# Mutating a nanobody against YtxJ

The target was the bacillithiol system redox-active protein YtxJ from a Saprospirales bacterium.

Target sequence: MNRDHLPANWIKIVNESDLEDAIRISQDQPVFIFKHSTRCGISAHALYELEKWNEEYSEKVRVFFLDLLSYRPISNSIASNFKVPHQSPQLIGLMNGEAVHSISHSSINHADLNVFYRKMLPLTESH

Starting nanobody, numbered sequentially along the chain: DVQLQASGGGSVQAGGSLRLSCVASQNISSFMYIGWYRQVPGSQRERVALIFGESPSYAGSVEGRFTISRDNAKNSIYLQMNNLKPEDSAVYYCRAYSGRSYWGQGTQVTVSS

Folding the sequences together gives this model.
Amino acid sequence: MNRDHLPANWIKIVNESDLEDAIRISQDQPVFIFKHSTRCGISAHALYELEKWNEEYSEKVRVFFLDLLSYRPISNSIASNFKVPHQSPQLIGLMNGEAVHSISHSSINHADLNVFYRKMLPLTESH
Amino acid sequence: DVQLQASGGGSVQAGGSLRLSCVASQNISSFMYIGWYRQVPGSQRERVALIFGESPSYAGSVEGRFTISRDNAKNSIYLQMNNLKPEDSAVYYCRAYSGRSYWGQGTQVTVSS
């Protein structure tokens, strides 16, 4: 598979408007922001794990992808505005316009992604 | 500590207009976004309109009828609500976000047919 082609349901963040869209969409459904480094093997593995996990959860989560080396000002904006210290790679969970959880590095794997997603859901989450 | 004061609610007939104001105790440009939510009793608060810097965003149900604006000098945002419908009746809350949410106390809007 060509690693330059993201899953069809993922949205690239290439400007501040895309970040605003992620926040807006998070009012209605869970959103992940994935910060990826194209020069990092840990990040390449995290990308593979998230793609594989997302095949199972594509209808339940909207994924926004950030190439953090190409878009450092946006990466800095995410860290400062959500007050989530930058890590590479990093997955940030958004709910209701807020960053509610984050995981990074080798914690981005299938088992920990299941836990991460479930922690984002309130106990009274709808059917 | 950030304080938000919402005002301008009231009762109007369908088709009428109202203008809401929200005054912040600090510079509103320091927030990632600021705007309006509304809540009908028994329901979740729902997004109405937000401003990300200079960029407004609206819920589909109000687009074309409501306009959000900001006045940085007065640390205020406004919601001009035109062509009001009974389904717009709710308590309207302003919200500011920067790492955490700050909420105003709300202002009641009631639209009668």

All structures and binding effects described here were computed, not measured.

Trial 1. L50A made the modelled interaction much weaker than that of the starting design, which remained the parent. The binder's L50, in CDR2, had only grazed target Q27, yet with alanine there the nanobody could not be placed reliably. So slight a contact did not explain so large a loss.

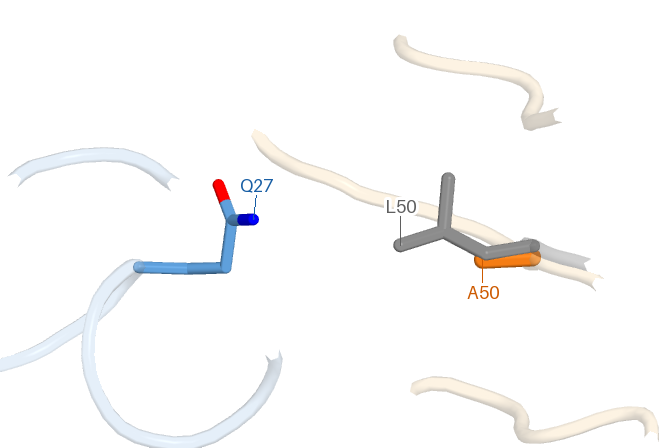
L50A overlaid on the parent's pose near target Q27, with the old side chain gray, the new one orange and the target blue. Each close-up shows one of several predicted models, with close polar atoms joined by dashes; the description keeps to bonds found in a majority of the models.

Trial 2. With F52V+S55T+P56I+S98E, the modelled interface deteriorated, and the set was dropped. Binder V52 still lay against target E20 and I23, while positions 55 and 56 stayed peripheral. The new glutamate lost serine's faint contact with target K83, and binder M32 lost its packing on target L19. Looser packing may have contributed, but no single mutation could be blamed.

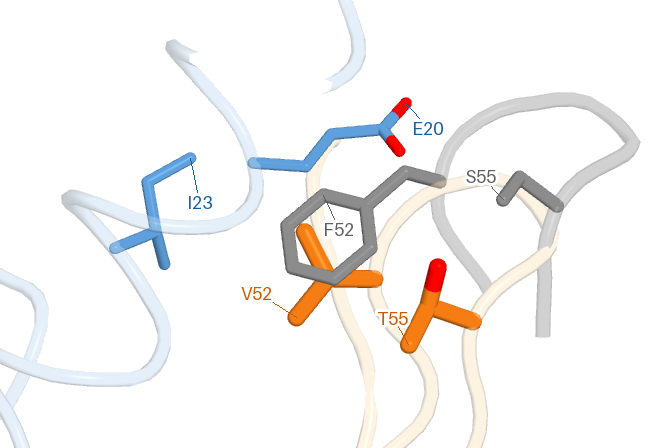
F52V and S55T beside target E20 and I23.

Trial 3. F52N alone weakened the modelled interaction sharply and was rejected. The binder's phenylalanine had rested on target E20 and I23, whereas the variant had no dependable binding geometry. A small polar amide was probably a poor cover for the hydrocarbon side chain of I23.

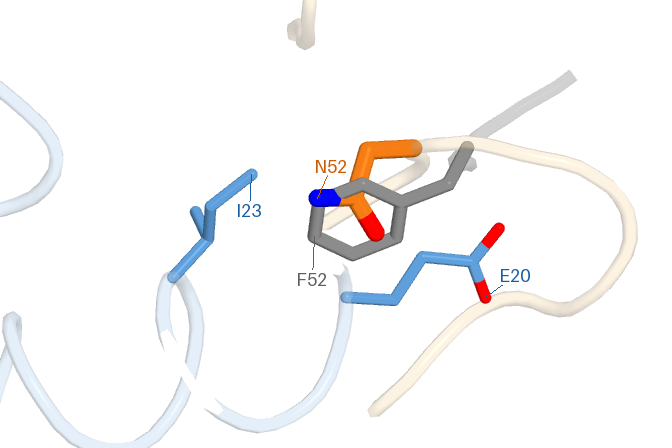
F52N with target E20 and I23.

Trial 4. The modelled interface deteriorated badly with S57M+S98R, so the parent stood. Binder S57 had brushed target R24, and binder S98 had brushed target N81 and K83. No credible complex emerged. An arginine near K83 might have been repelled, although that mutation was not tested alone.

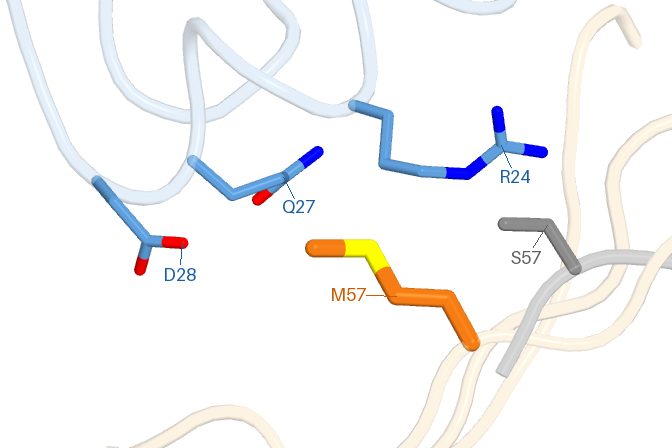
S57M with target R24, Q27 and D28.

Trial 5. F52Y+S55L+Y97F+S98T gave a far weaker modelled interaction and was discarded. It altered two marginal serines and two packed binder rings, adding a hydroxyl to the ring on target E20 and I23 and removing one from the ring on target F82 and E98. The variant's placement was too uncertain to show which change mattered.

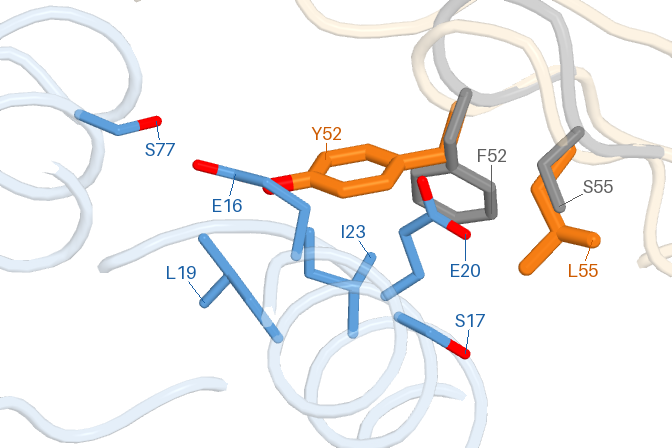
F52Y and S55L superimposed on the parent's pose, with target E16, S17, L19, E20, I23 and S77.

Trial 6. S98Q improved the modelled interface, and this variant became the parent. In CDR3, serine had scarcely reached target N81 and K83. Glutamine packed against N81 and hydrogen-bonded both to it and to the backbone of target S80. Its extra length apparently brought an amide, which can donate and accept hydrogen bonds, within reach of these polar groups.

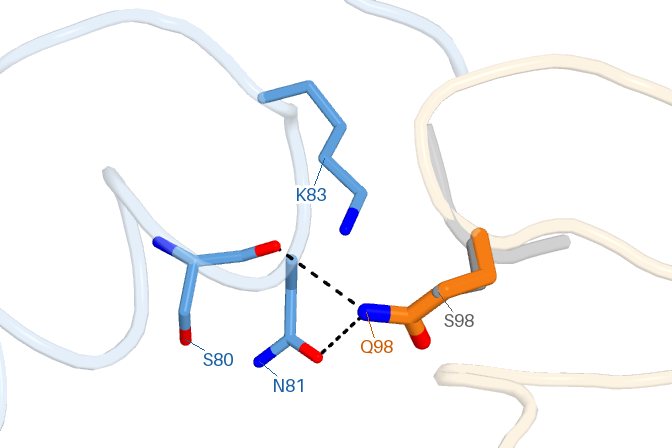
S98Q with target S80, N81 and K83.

Trial 7. Under Y97S+Q98S, the modelled interaction became much weaker, and neither mutation was kept. The pair undid the glutamine's gain and removed the binder's Y97, which had packed on target F82 and E98 and hydrogen-bonded to the backbone of target A99. No reliable pose remained. Since the starting design had docked with S98, losing the tyrosine was the likelier main cause.

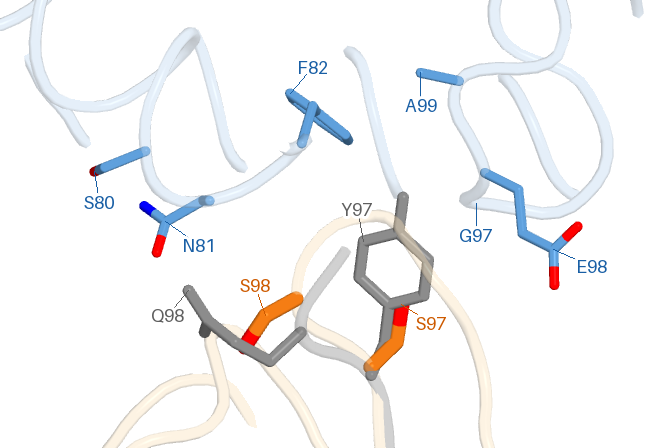
Y97S and Q98S with target S80, N81, F82, G97, E98 and A99.

Trial 8. M32L left the modelled interaction about as strong as before, and the parent kept methionine. In CDR1, leucine preserved packing on target I23, N81 and F82 but not L19. Elsewhere, binder R47 gained a salt bridge to target D28 and binder L50 settled against target Q27, perhaps offsetting the loss.

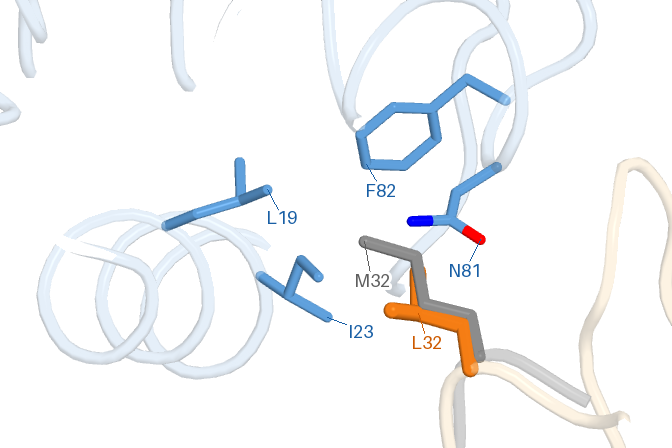
M32L among target L19, I23, N81 and F82.

Trial 9. The modelled interaction got stronger with G53S+S57Y, and both mutations were carried forward. Where binder S57 had only skimmed target R24, tyrosine packed against it and hydrogen-bonded to target E20. An aromatic ring with a polar tip suits neighbouring arginine and acidic residues. Binder position 53 made no steady contact before or after, so tyrosine was the more plausible contributor, though it was not isolated.

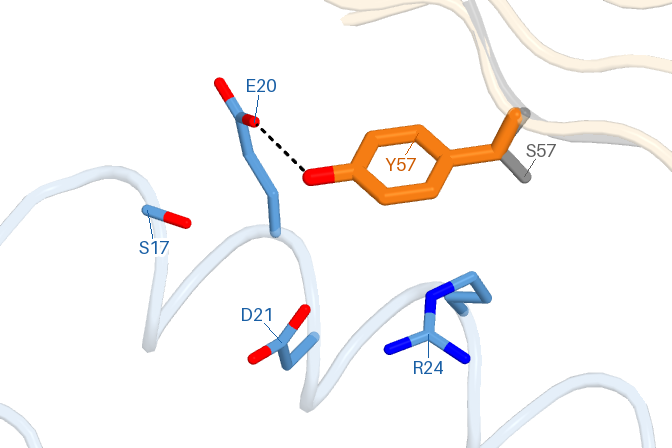
S57Y with target S17, E20, D21 and R24.

Trial 10. Y33F+Y57K caused a large deterioration of the modelled interface and was set aside. Binder Y33 had packed on target I23 and G97 and hydrogen-bonded to the G97 backbone, a bond that phenylalanine's side chain cannot make. Lysine replaced the ring beside target R24 with a like charge. Either change might explain why the variant found no convincing pose.

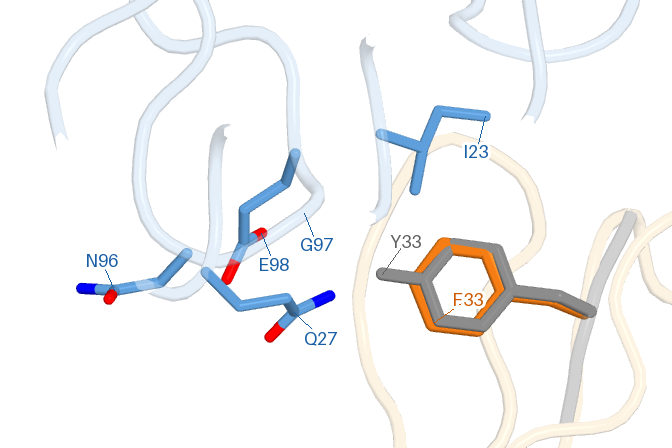
Y33F laid over the parent's pose, with target I23, Q27, N96, G97 and E98.

Trial 11. S55Y+Y57F+Y97T+G99S greatly weakened the modelled interaction, leaving the parent in place. The binder gained bulk near target E20, lost the hydroxyl at position 57, and lost the ring lying on target F82 and E98. Its G99 had made a backbone-to-backbone hydrogen bond with target N81, possibly helped by glycine's flexibility. Without a trustworthy structure, these effects could not be separated.

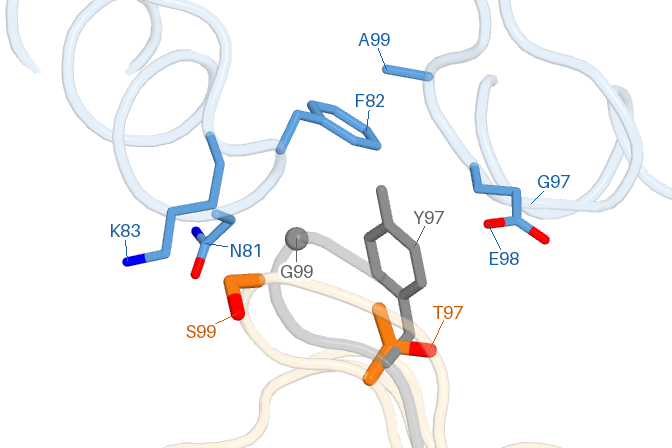
Y97T and G99S on the parent's pose, with target N81, F82, K83, G97, E98 and A99.

Trial 12. With M32F+F52I, the modelled interface held roughly steady, and the parent was retained. Binder F32 covered target L19, I23, N81 and F82 as methionine had, and binder I52 still met target E20 and I23. Binder Y97 lost its bond to target A99, and binder Q98 its packing on target N81. Both mutated sites seemed to tolerate another sizeable hydrophobic residue, at least in combination.

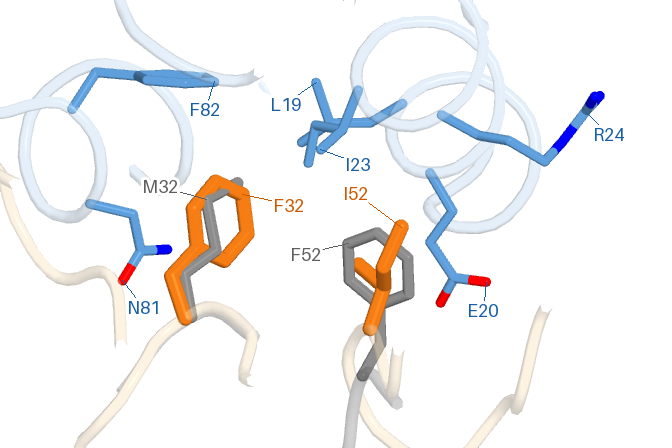
M32F and F52I with target L19, E20, I23, R24, N81 and F82.

Trial 13. I34M+E54L+S55K+P56I strengthened the modelled interaction, and all four passed into the new parent. Binder E54 had made no lasting contact, but leucine packed on target E16, S17 and E20. Binder K55, replacing a serine that had merely grazed E20, hydrogen-bonded to target S17 and formed a salt bridge with target D21. The backbones of both new residues also bonded to E20. Removing a negative charge and adding a positive one plausibly suited this acidic helix. Elsewhere, binder Y57 gained a bond to the D21 backbone and binder L50 packed on target R24, although binder R47 also came near that like charge. The binder's M34 and I56 made no steady contact, leaving their contribution unknown.

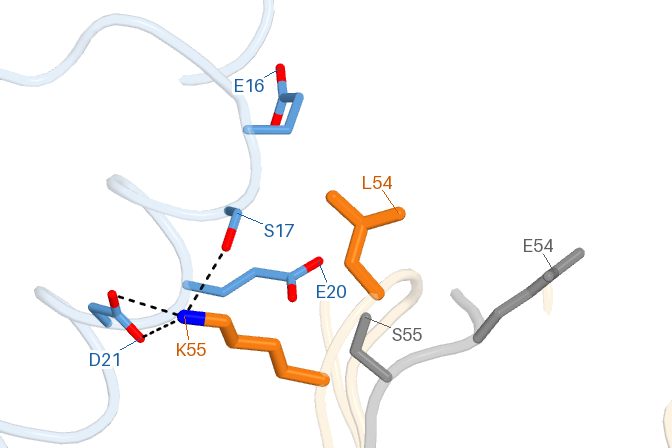
S55K and E54L with target E16, S17, E20 and D21.

Trial 14. The modelled interface deteriorated severely with M32V+Y33H, which was not kept. Binder V32 retained only target N81, giving up L19, I23 and F82. Binder H33 kept the packing and backbone bond at target G97 but also lost I23. Binder Q98 let go of N81, and binder Y57 lost its bond to the backbone of target D21. The smaller side chains probably left the hydrophobic patch poorly covered.

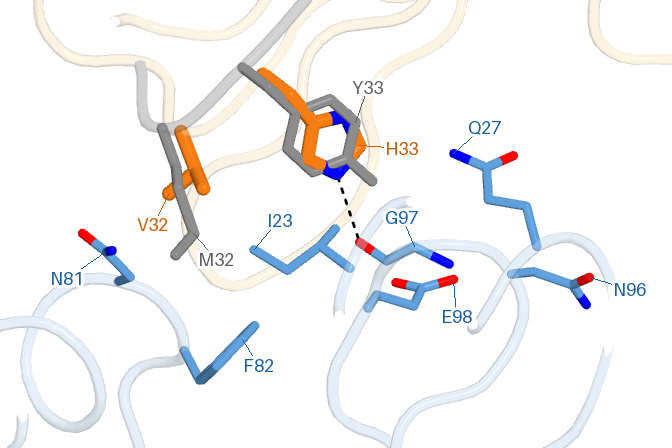
Y33H and M32V with target I23, Q27, N81, F82, N96, G97 and E98.

Trial 15. Y33F+F52N produced a much weaker modelled interaction and was rejected. The binder lost both the hydroxyl directed at target G97 and the ring against target E20 and I23, and could not be docked with confidence. F52N had been very damaging alone, so this result said little about Y33F.

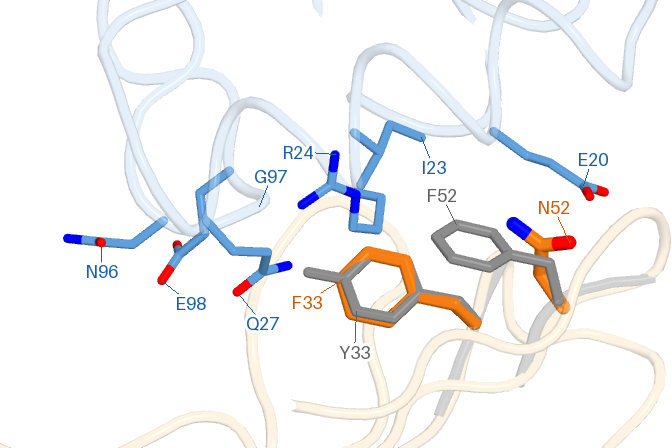
Y33F and F52N overlaid on the parent's pose, with target E20, I23, R24, Q27, N96, G97 and E98.

Trial 16. After Y33F+L50Y+L54H+Q98T, the modelled interaction was far weaker, and the parent stayed. Besides removing the binder's Y33 hydroxyl, the set put a bulkier residue where leucine had met target R24 and Q27, and a more polar one by target E16, S17 and E20. It also shortened the side chain that had reached target S80 and N81. The pose was unresolved, as was each mutation's share of the damage.

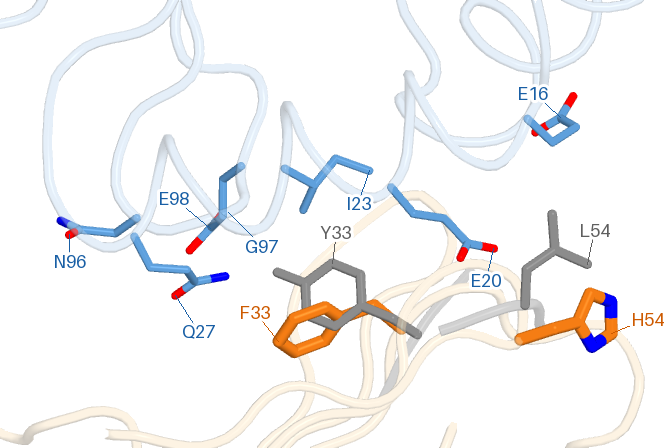
Y33F and L54H on the parent's pose, with target E16, E20, I23, Q27, N96, G97 and E98.

Trial 17. L50E+Y97N made the modelled interface deteriorate steeply and was discarded. Binder L50 had packed against target R24 and Q27, and binder Y97 against target F82 and E98. Although glutamate could in principle pair with R24, no reliable complex was predicted, suggesting that these polar groups could not replace the lost packing.

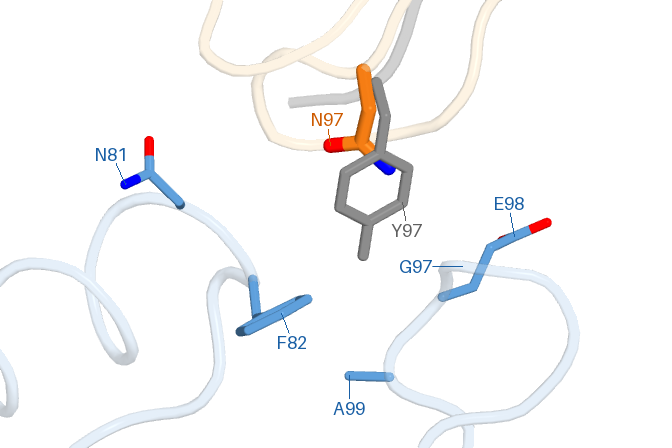
Y97N superimposed on the parent's pose, with target N81, F82, G97, E98 and A99.

Trial 18. S101H by itself made the modelled interaction much weaker, so serine stayed. Binder S101 had hydrogen-bonded to target E98, while the histidine variant had no well-defined placement. The larger ring may not have fitted where a small hydroxyl had.

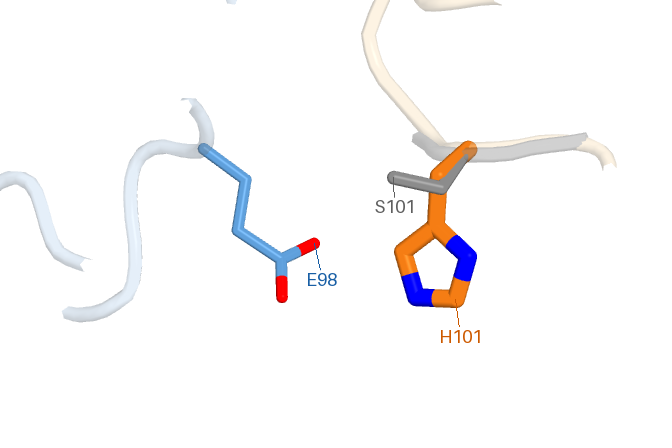
S101H beside target E98.

Trial 19. With R95A+Y97T, the modelled interface deteriorated heavily, and the parent was unchanged. Binder R95 had formed a salt bridge with target E98 and a hydrogen bond to the backbone of target N96. Alanine's side chain could supply neither, and threonine lacked the ring that had covered target F82 and E98. Removing two partners of E98 together may explain the absence of a credible pose.

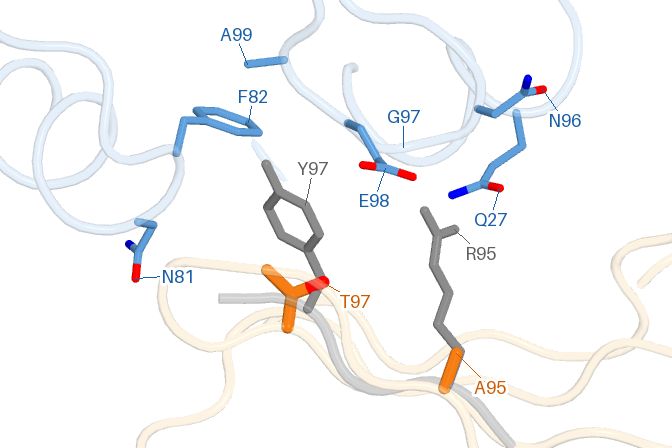
Y97T and R95A on the parent's pose, with target Q27, N81, F82, N96, G97, E98 and A99.

The best design came from trial 13 and carried I34M+G53S+E54L+S55K+P56I+S57Y+S98Q. Its modelled interaction was far stronger than the starting design's, and its interface was predicted with confidence.

Final sequence: DVQLQASGGGSVQAGGSLRLSCVASQNISSFMYMGWYRQVPGSQRERVALIFSLKIYYAGSVEGRFTISRDNAKNSIYLQMNNLKPEDSAVYYCRAYQGRSYWGQGTQVTVSS

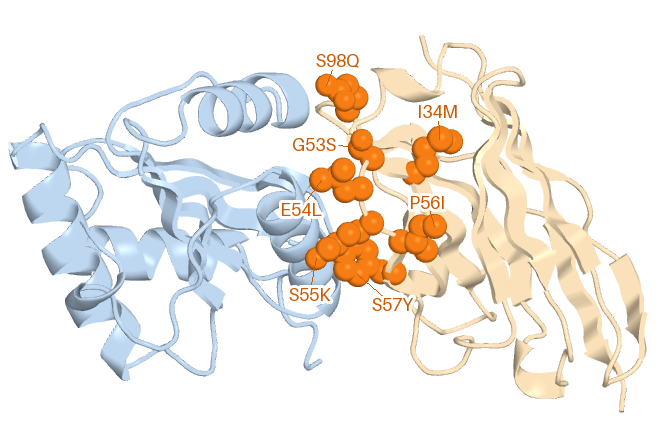
The whole final complex, with the target pale blue, the binder pale orange and side chains that differ from the start as orange spheres.

The predictions favored a binder that covered the target's hydrophobic L19, I23 and F82 with substantial side chains: methionine, leucine or phenylalanine at binder position 32, phenylalanine at 52 (or isoleucine, tested alongside F32), and tyrosines at 33 and 97 that also bonded to the target backbone. Along the target helix from E16 to D28, they favored binder leucines at 50 and 54 for packing, lysine at 55 opposite target D21, and tyrosine at 57 against target E20 and R24. The binder's framework residues Y37 and R47 engaged target Q27, with R47 also pairing with target D28.

In CDR3, the preferred arrangement placed the binder's Q98 and G99 at target N81, and its R95 and small, polar S101 at target E98. The predictions argued most directly against alanine at binder position 50, asparagine at 52 and histidine at 101, each tested alone. Combined mutations also cautioned against shrinking binder residues 32 and 33 together, removing R95, or replacing the tyrosines at 33, 57 and 97.